Substitutions in a nanobody modelled against a Klebsiella glycosyltransferase

The target was the beta-1,6-N-acetylglucosaminyltransferase of Klebsiella pneumoniae, possibly just one domain of it.

Target sequence: MKKIFCITCHKISNALSITVEYLSSFSENTILIHVDKKSKIEGFYNLLHFNKDNVVFIPDRIDVTWGTYSQIQASLNLFNKALEYDFDYLFYCQEMISHAYQMNKLMCN

Starting nanobody, numbered sequentially along the chain: QVQLVESGGALVQPGGSLRLSCAASGFTLRYYELRWYRQAPGKEREWVAGMIIRDDFTSYEDSVKGRFTISRDDARNTVYLQMNSLKPEDTAVYYCNVPGRGGYWGQGTQVTVSS

Computed backbone of the complex, before any changes:
Amino acid sequence: MKKIFCITCHKISNALSITVEYLSSFSENTILIHVDKKSKIEGFYNLLHFNKDNVVFIPDRIDVTWGTYSQIQASLNLFNKALEYDFDYLFYCQEMISHAYQMNKLMCN
Amino acid sequence: QVQLVESGGALVQPGGSLRLSCAASGFTLRYYELRWYRQAPGKEREWVAGMIIRDDFTSYEDSVKGRFTISRDDARNTVYLQMNSLKPEDTAVYYCNVPGRGGYWGQGTQVTVSS
Repeated sequence: MKKIFCITCHKISNALSITVEYLSSFSENTILIHVDKKSKIEGFYNLLHFNKDNVVFIPDRIDVTWGTYSQIQASLNLFNKALEYDFDYLFYCQEMISHAYQMNKLMCN
Repeated sequence: QVQLVESGGALVQPGGSLRLSCAASGFTLRYYELRWYRQAPGKEREWVAGMIIRDDFTSYEDSVKGRFTISRDDARNTVYLQMNSLKPEDTAVYYCNVPGRGGYWGQGTQVTVSS
């Protein structure tokens, strides 16, 4: 069962790191990551990708502003990259920060 | 037809230098991440270095930092791995890879470091 996980993020978090490590441990999974253009890529690359053939950073990064078309643009860039793969299921995950709990969460649908 | 072709592998003495090439056809490397891997006999393939080409961002495995450098030539649709201060433990078949799309792997190029 080939699955693609499309992830948007802008900050490194424990939720992001744990989720990517877990999902990438299955060789049939592909993890596509869009890092907000405002963020420096090196921290994400060094933490998330190391020795993982199935963790892929998309180079065409969008400067994302919540509540604007840029959120859709980032998602479309991820989906366009996903079309290069043969998959059975595609999941879209985005990192959320809950102000009430001051916690980072990764939500996949 | 999407292809990656590595070249430049050779037999060199310890302390020597080589430049490997990874030439792509059928797609434009500039829009992708490119990684270098190596595999020594009887060992698992290991990541050596990577480049997110549009960002000019490069990253290196600890044992090659300061000795290996990735560069690019967009006009030739080619990425290079400059290897300096070569050691016997660098002996391996070197592969370039564009991760994710069905394992776009090159055929590999043999680097042998021996006195």

All structures and binding outcomes here are computer predictions, not measurements.

The first candidate, N97K in the nanobody's CDR3, strengthened the modelled interaction. The asparagine had made no consistent contact, whereas the lysine just reached the target's D53. Elsewhere, binder Y32 settled against target K81, and binder W47 against target Y45. The new contact at 97 was faint, but a long, positive side chain plausibly suited the nearby carboxylate. This design became the current lead.

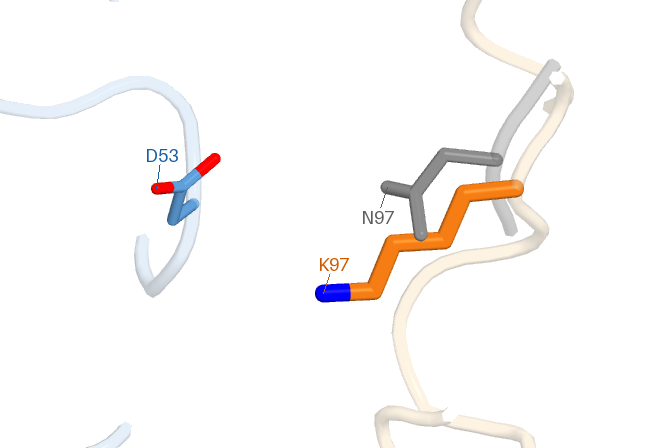
N97K beside target D53, with the old side chain in gray, the new one in orange and target residues in blue. Here and below, any dashes link polar atoms that lie close in one sampled model; the text follows the consensus of the predictions, so the two can differ.

With R101P, also in CDR3, computed binding went up. The arginine had rested against the target's E84, while the proline lay against T30 and Y85, and binder Y32 lost its contact with target K81. A compact ring probably fitted beside the tyrosine better than a long, flexible chain, and may also have steadied the loop. The substitution was kept alongside N97K.

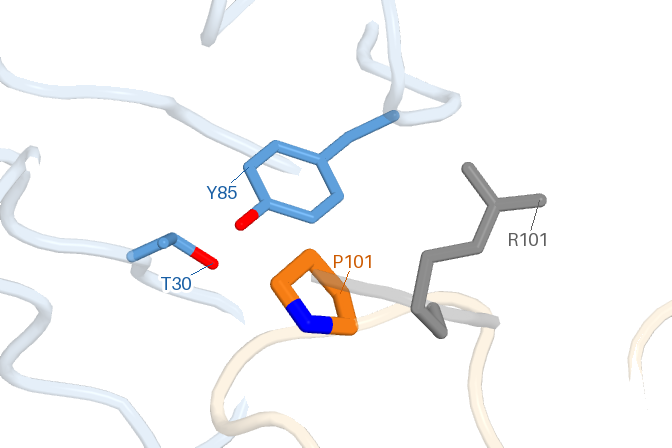
R101P with target T30 and Y85, the old binder superimposed on the new pose.

I52F, in CDR2, was predicted to stabilize the complex. Isoleucine had touched the target's I41 and P59, and phenylalanine kept these while extending to target Y45 and F57. The larger ring seemed to cover this hydrophobic patch more fully. Binder R35 also gained a hydrogen bond to target Y45, and framework Y37 closed up against target D53. The current lead now carried N97K, R101P and I52F.

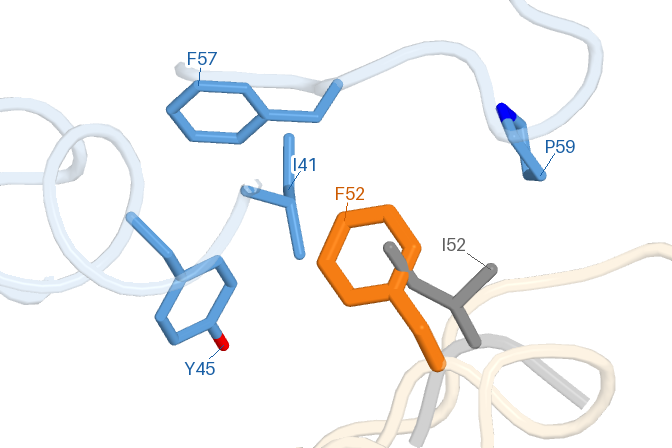
I52F among target I41, Y45, F57 and P59.

P99A made the modelled interaction much weaker. This CDR3 proline had sat against the target's D53, but alanine only grazed D53, V56 and Y85, and binder Y37 lost its close packing with D53. The ring had likely supplied both a contact surface and a backbone constraint that a methyl group could not replace. Proline was retained.

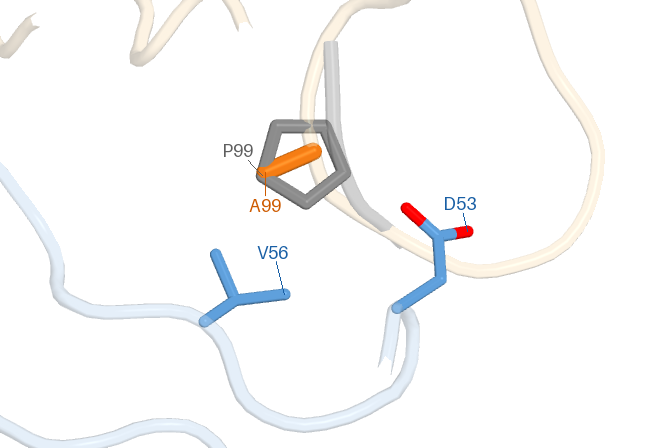
P99A near target D53 and V56.

Shortening a CDR1 side chain with E33D was expected to hurt. Glutamate had lain along the target's Y45 and hydrogen bonded to it, while aspartate found no lasting partner. Binder R35 lost its bond to Y45 too, and binder Y37 let go of target D53. New contacts from binder D55 to target I41 and R61, the latter a salt bridge, did not compensate. Since the charge was unchanged, reach appeared to be the issue, and E33 stayed.

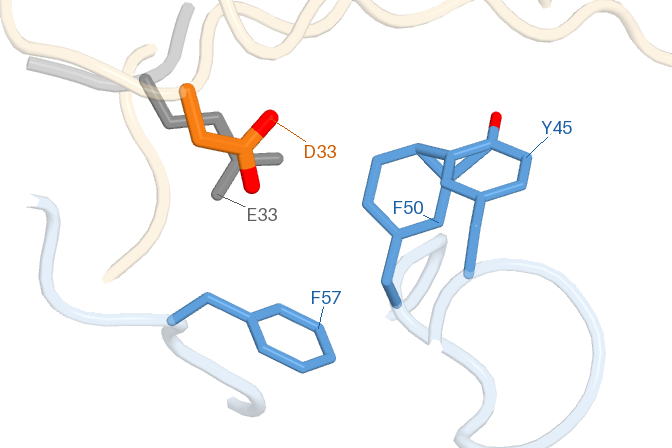
E33D with target Y45, F50 and F57.

Y31D, nearby in CDR1, left computed binding about where it was. Tyrosine and aspartate each only brushed the target's P59. Exchanging an aromatic ring for a negative charge to so little effect suggested a position at the margin of the interface. The current lead was unchanged.

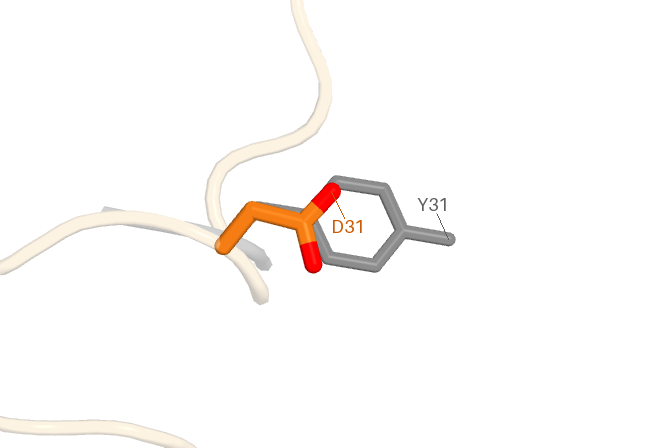
Y31D, with no target residue close enough to be drawn.

The calculation strongly disfavored E33F. In place of the glutamate and its hydrogen bond to target Y45, phenylalanine gave a complex that could not be modelled with confidence, so there were no new contacts to interpret. Taken with E33D, this suggested that the position needed a polar tip at the right distance, which a bulky ring could not offer. The substitution was dropped.

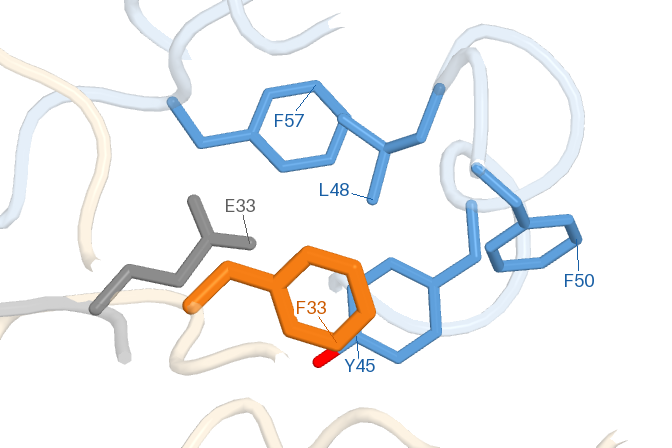
E33F with target Y45, L48, F50 and F57.

Computed binding fell sharply with R35Y in CDR1. The arginine had hydrogen bonded to the target's Y45 and to the backbone of K52 and V55, and with tyrosine no reliable binding arrangement emerged. A guanidinium group can donate hydrogen bonds in several directions at once, something a hydroxyl on a rigid ring presumably could not reproduce. R35 remained.

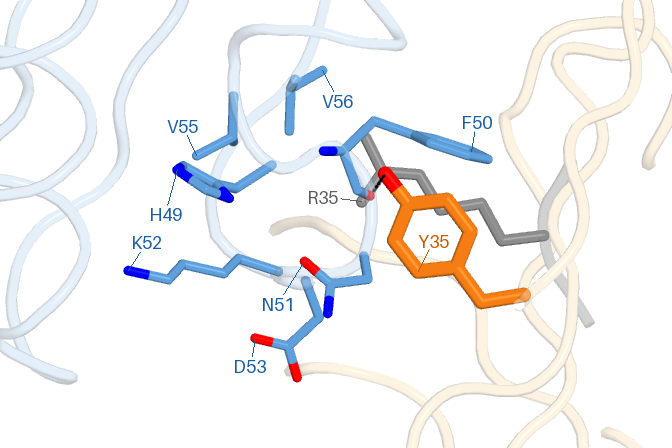
R35Y beside the target stretch from H49 to D53, along with V55 and V56.

F52Y was predicted to destabilize the complex considerably. The tyrosine still touched the target's I41 and P59 and made a hydrogen bond to the backbone of I58, but it lost phenylalanine's contacts with target Y45 and F57. The bond from binder R35 to Y45 also disappeared, as did binder Y37's hold on target D53. Satisfying the hydroxyl may have drawn the ring out of its hydrophobic seat. The current lead kept phenylalanine.

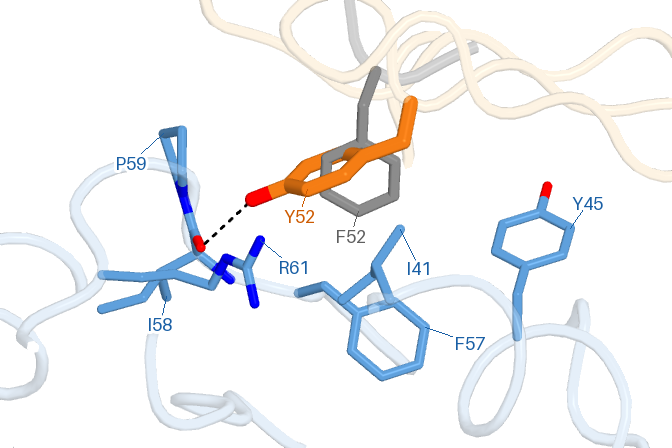
F52Y with target I41, Y45, F57, I58, P59 and R61.

Putting an aromatic ring into CDR3 with P101F weakened the modelled interaction greatly. Proline's contacts with target T30 and Y85 vanished, and phenylalanine made no stable ones of its own. Hydrogen bonds from binder Y37 and the G100 backbone to target D53 were lost, along with that from binder R35 to target Y45. As proline had outperformed both arginine and phenylalanine, its compactness and control of the backbone probably mattered more than hydrophobicity alone. It stayed in place.

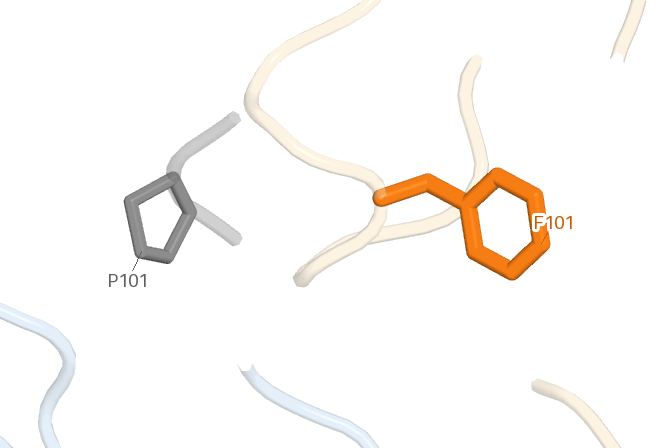
P101F with the old binder superimposed on the new pose and no target residue near enough to show.

The reversion K97N was expected to hurt badly. In the current lead, the lysine lay against target D53 and formed a salt bridge with it, a much fuller contact than when it was introduced. Asparagine scarcely reached D53, binder Y37 lost its contacts there, and binder R35 lost its bond to target Y45. This supported the idea that a long, positive side chain anchored this region, and K97 was retained.

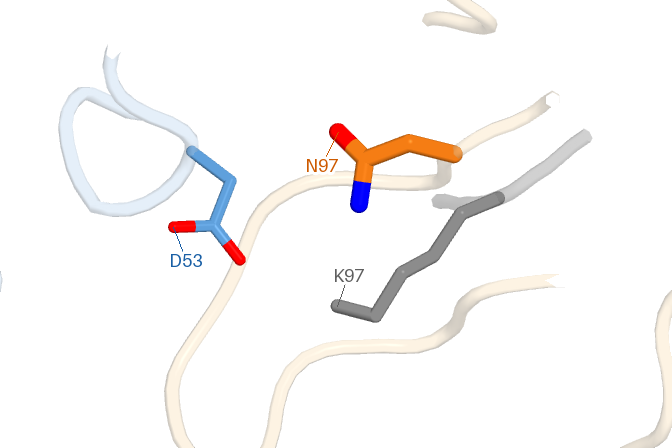
K97N beside target D53.

P99R sent computed binding far down. The proline's contact with target D53 gave way to a complex too uncertain to interpret. Although arginine might seem a natural partner for an aspartate, both it and the small alanine fared poorly here, which pointed to a need for proline's particular shape or rigidity. The candidate was set aside.

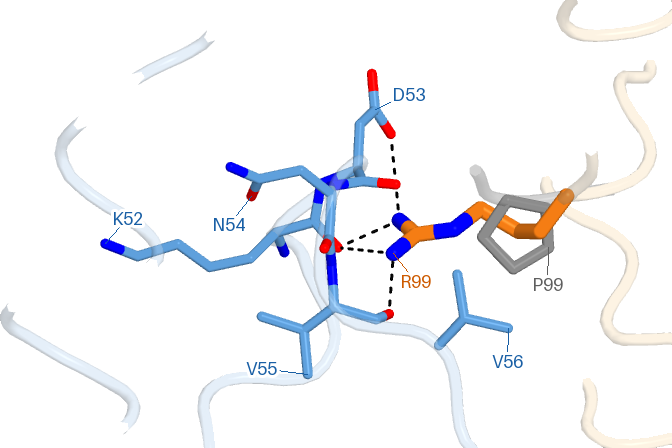
P99R alongside target K52, D53, N54, V55 and V56.

The calculation was essentially indifferent to Y31F. With or without its hydroxyl, the CDR1 ring made only glancing contact with target P59. This agreed with Y31D in suggesting that the side chain contributed little, and the current lead kept its tyrosine.

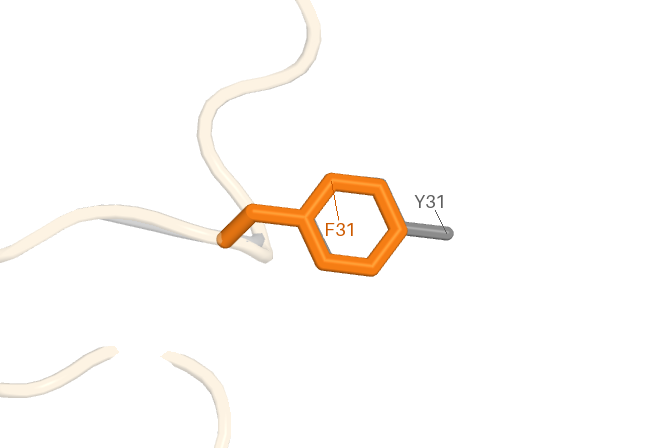
Y31F, with no target residue within drawing range.

In CDR2, R54Y was strongly disfavored by the calculation. Arginine had formed a salt bridge with the target's D60, whereas tyrosine leaned against the neighboring P59. The ring contact was apparently a poor exchange for the charge pair, so R54 stayed.

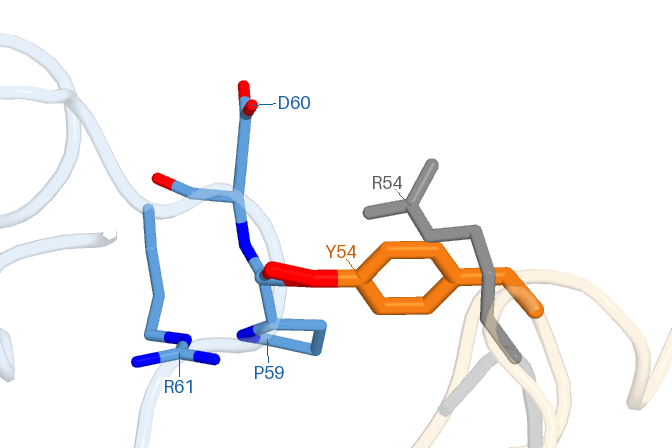
R54Y with target P59, D60 and R61.

G100D, in CDR3, was predicted to destabilize the complex markedly. The glycine's backbone had hydrogen bonded to the backbone of target D53. Aspartate instead formed a salt bridge with target K81, and binder W47 gained a backbone hydrogen bond to target N51. However, binder Y37 lost its grip on D53 and binder R35 its bond to target Y45. Glycine may have allowed a backbone shape between the flanking prolines that aspartate could not, and it was kept.

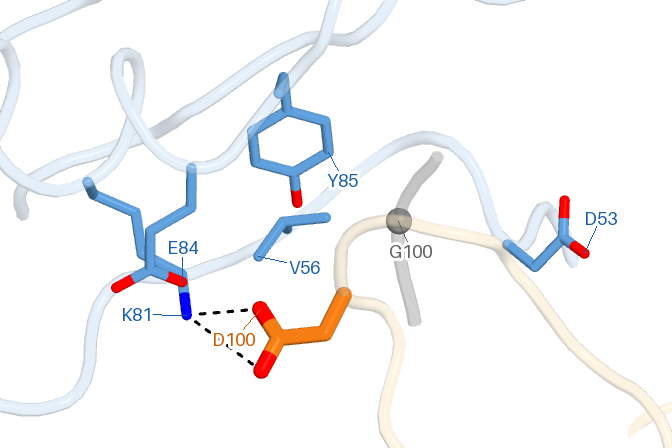
G100D with target D53, V56, K81, E84 and Y85.

Removing a CDR2 charge with D55N lowered computed binding. Aspartate had only skimmed the target's R61, and asparagine only skimmed P59. Binder R35 and W47 picked up contacts with target L48, but R35 lost its bonds to target Y45 and the K52 backbone, and binder E33 no longer lay along Y45. Attraction to R61 may have helped orient the loop, though such slight local contacts did not really explain the result. D55 was retained.

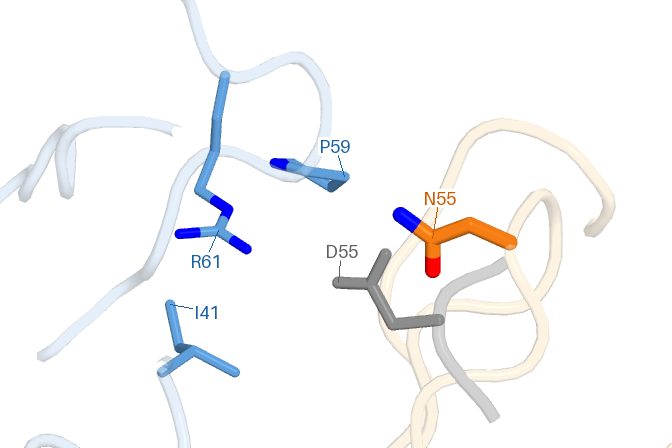
D55N near target I41, P59 and R61.

The best design overall therefore combined N97K, R101P and I52F. Its predicted binding was far stronger than that of the starting nanobody, with moderate confidence in the modelled interface.

Final sequence: QVQLVESGGALVQPGGSLRLSCAASGFTLRYYELRWYRQAPGKEREWVAGMFIRDDFTSYEDSVKGRFTISRDDARNTVYLQMNSLKPEDTAVYYCKVPGPGGYWGQGTQVTVSS

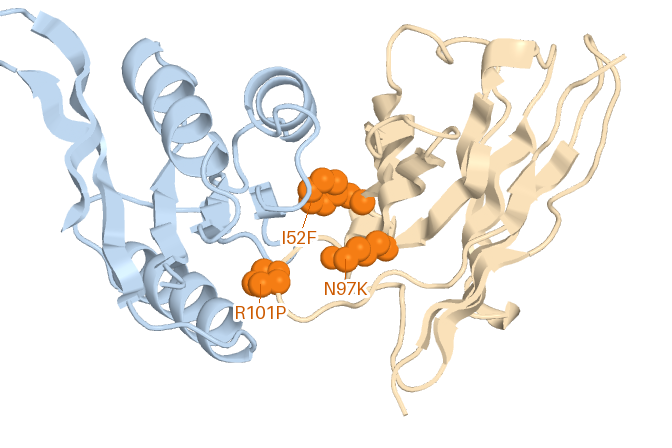
The whole final complex, with the target in pale blue, the binder in pale orange and the side chains that differ from the start as orange spheres.

Against this target, the predictions favored a binder that engaged both the hydrophobic patch of I41, Y45, F57 and P59 and the loop around D53. The patch was best served by phenylalanine at binder position 52, over the smaller isoleucine or the hydroxyl-bearing tyrosine. Target Y45 called for polar partners with reach, glutamate at 33 and arginine at 35, the latter also bonding to the target backbone. Binder W47, F57 and S59 flanked Y45 as well, but were never varied.

At target D53, the calculation preferred lysine at 97 and a proline, glycine, proline run from 99 to 101, whose far end met T30 and Y85. Framework Y37 and W105, both untested, also touched D53. Arginine at 54 was favored opposite target D60, and aspartate over asparagine at 55, while position 31 tolerated both replacements tried. The predictions argued against aromatic rings at 33, 35, 54 or 101, shorter side chains at 33 or 97, and replacing P99 or G100. A new hydrogen bond or salt bridge was not expected to help when it came at the cost of the network around target Y45 and D53.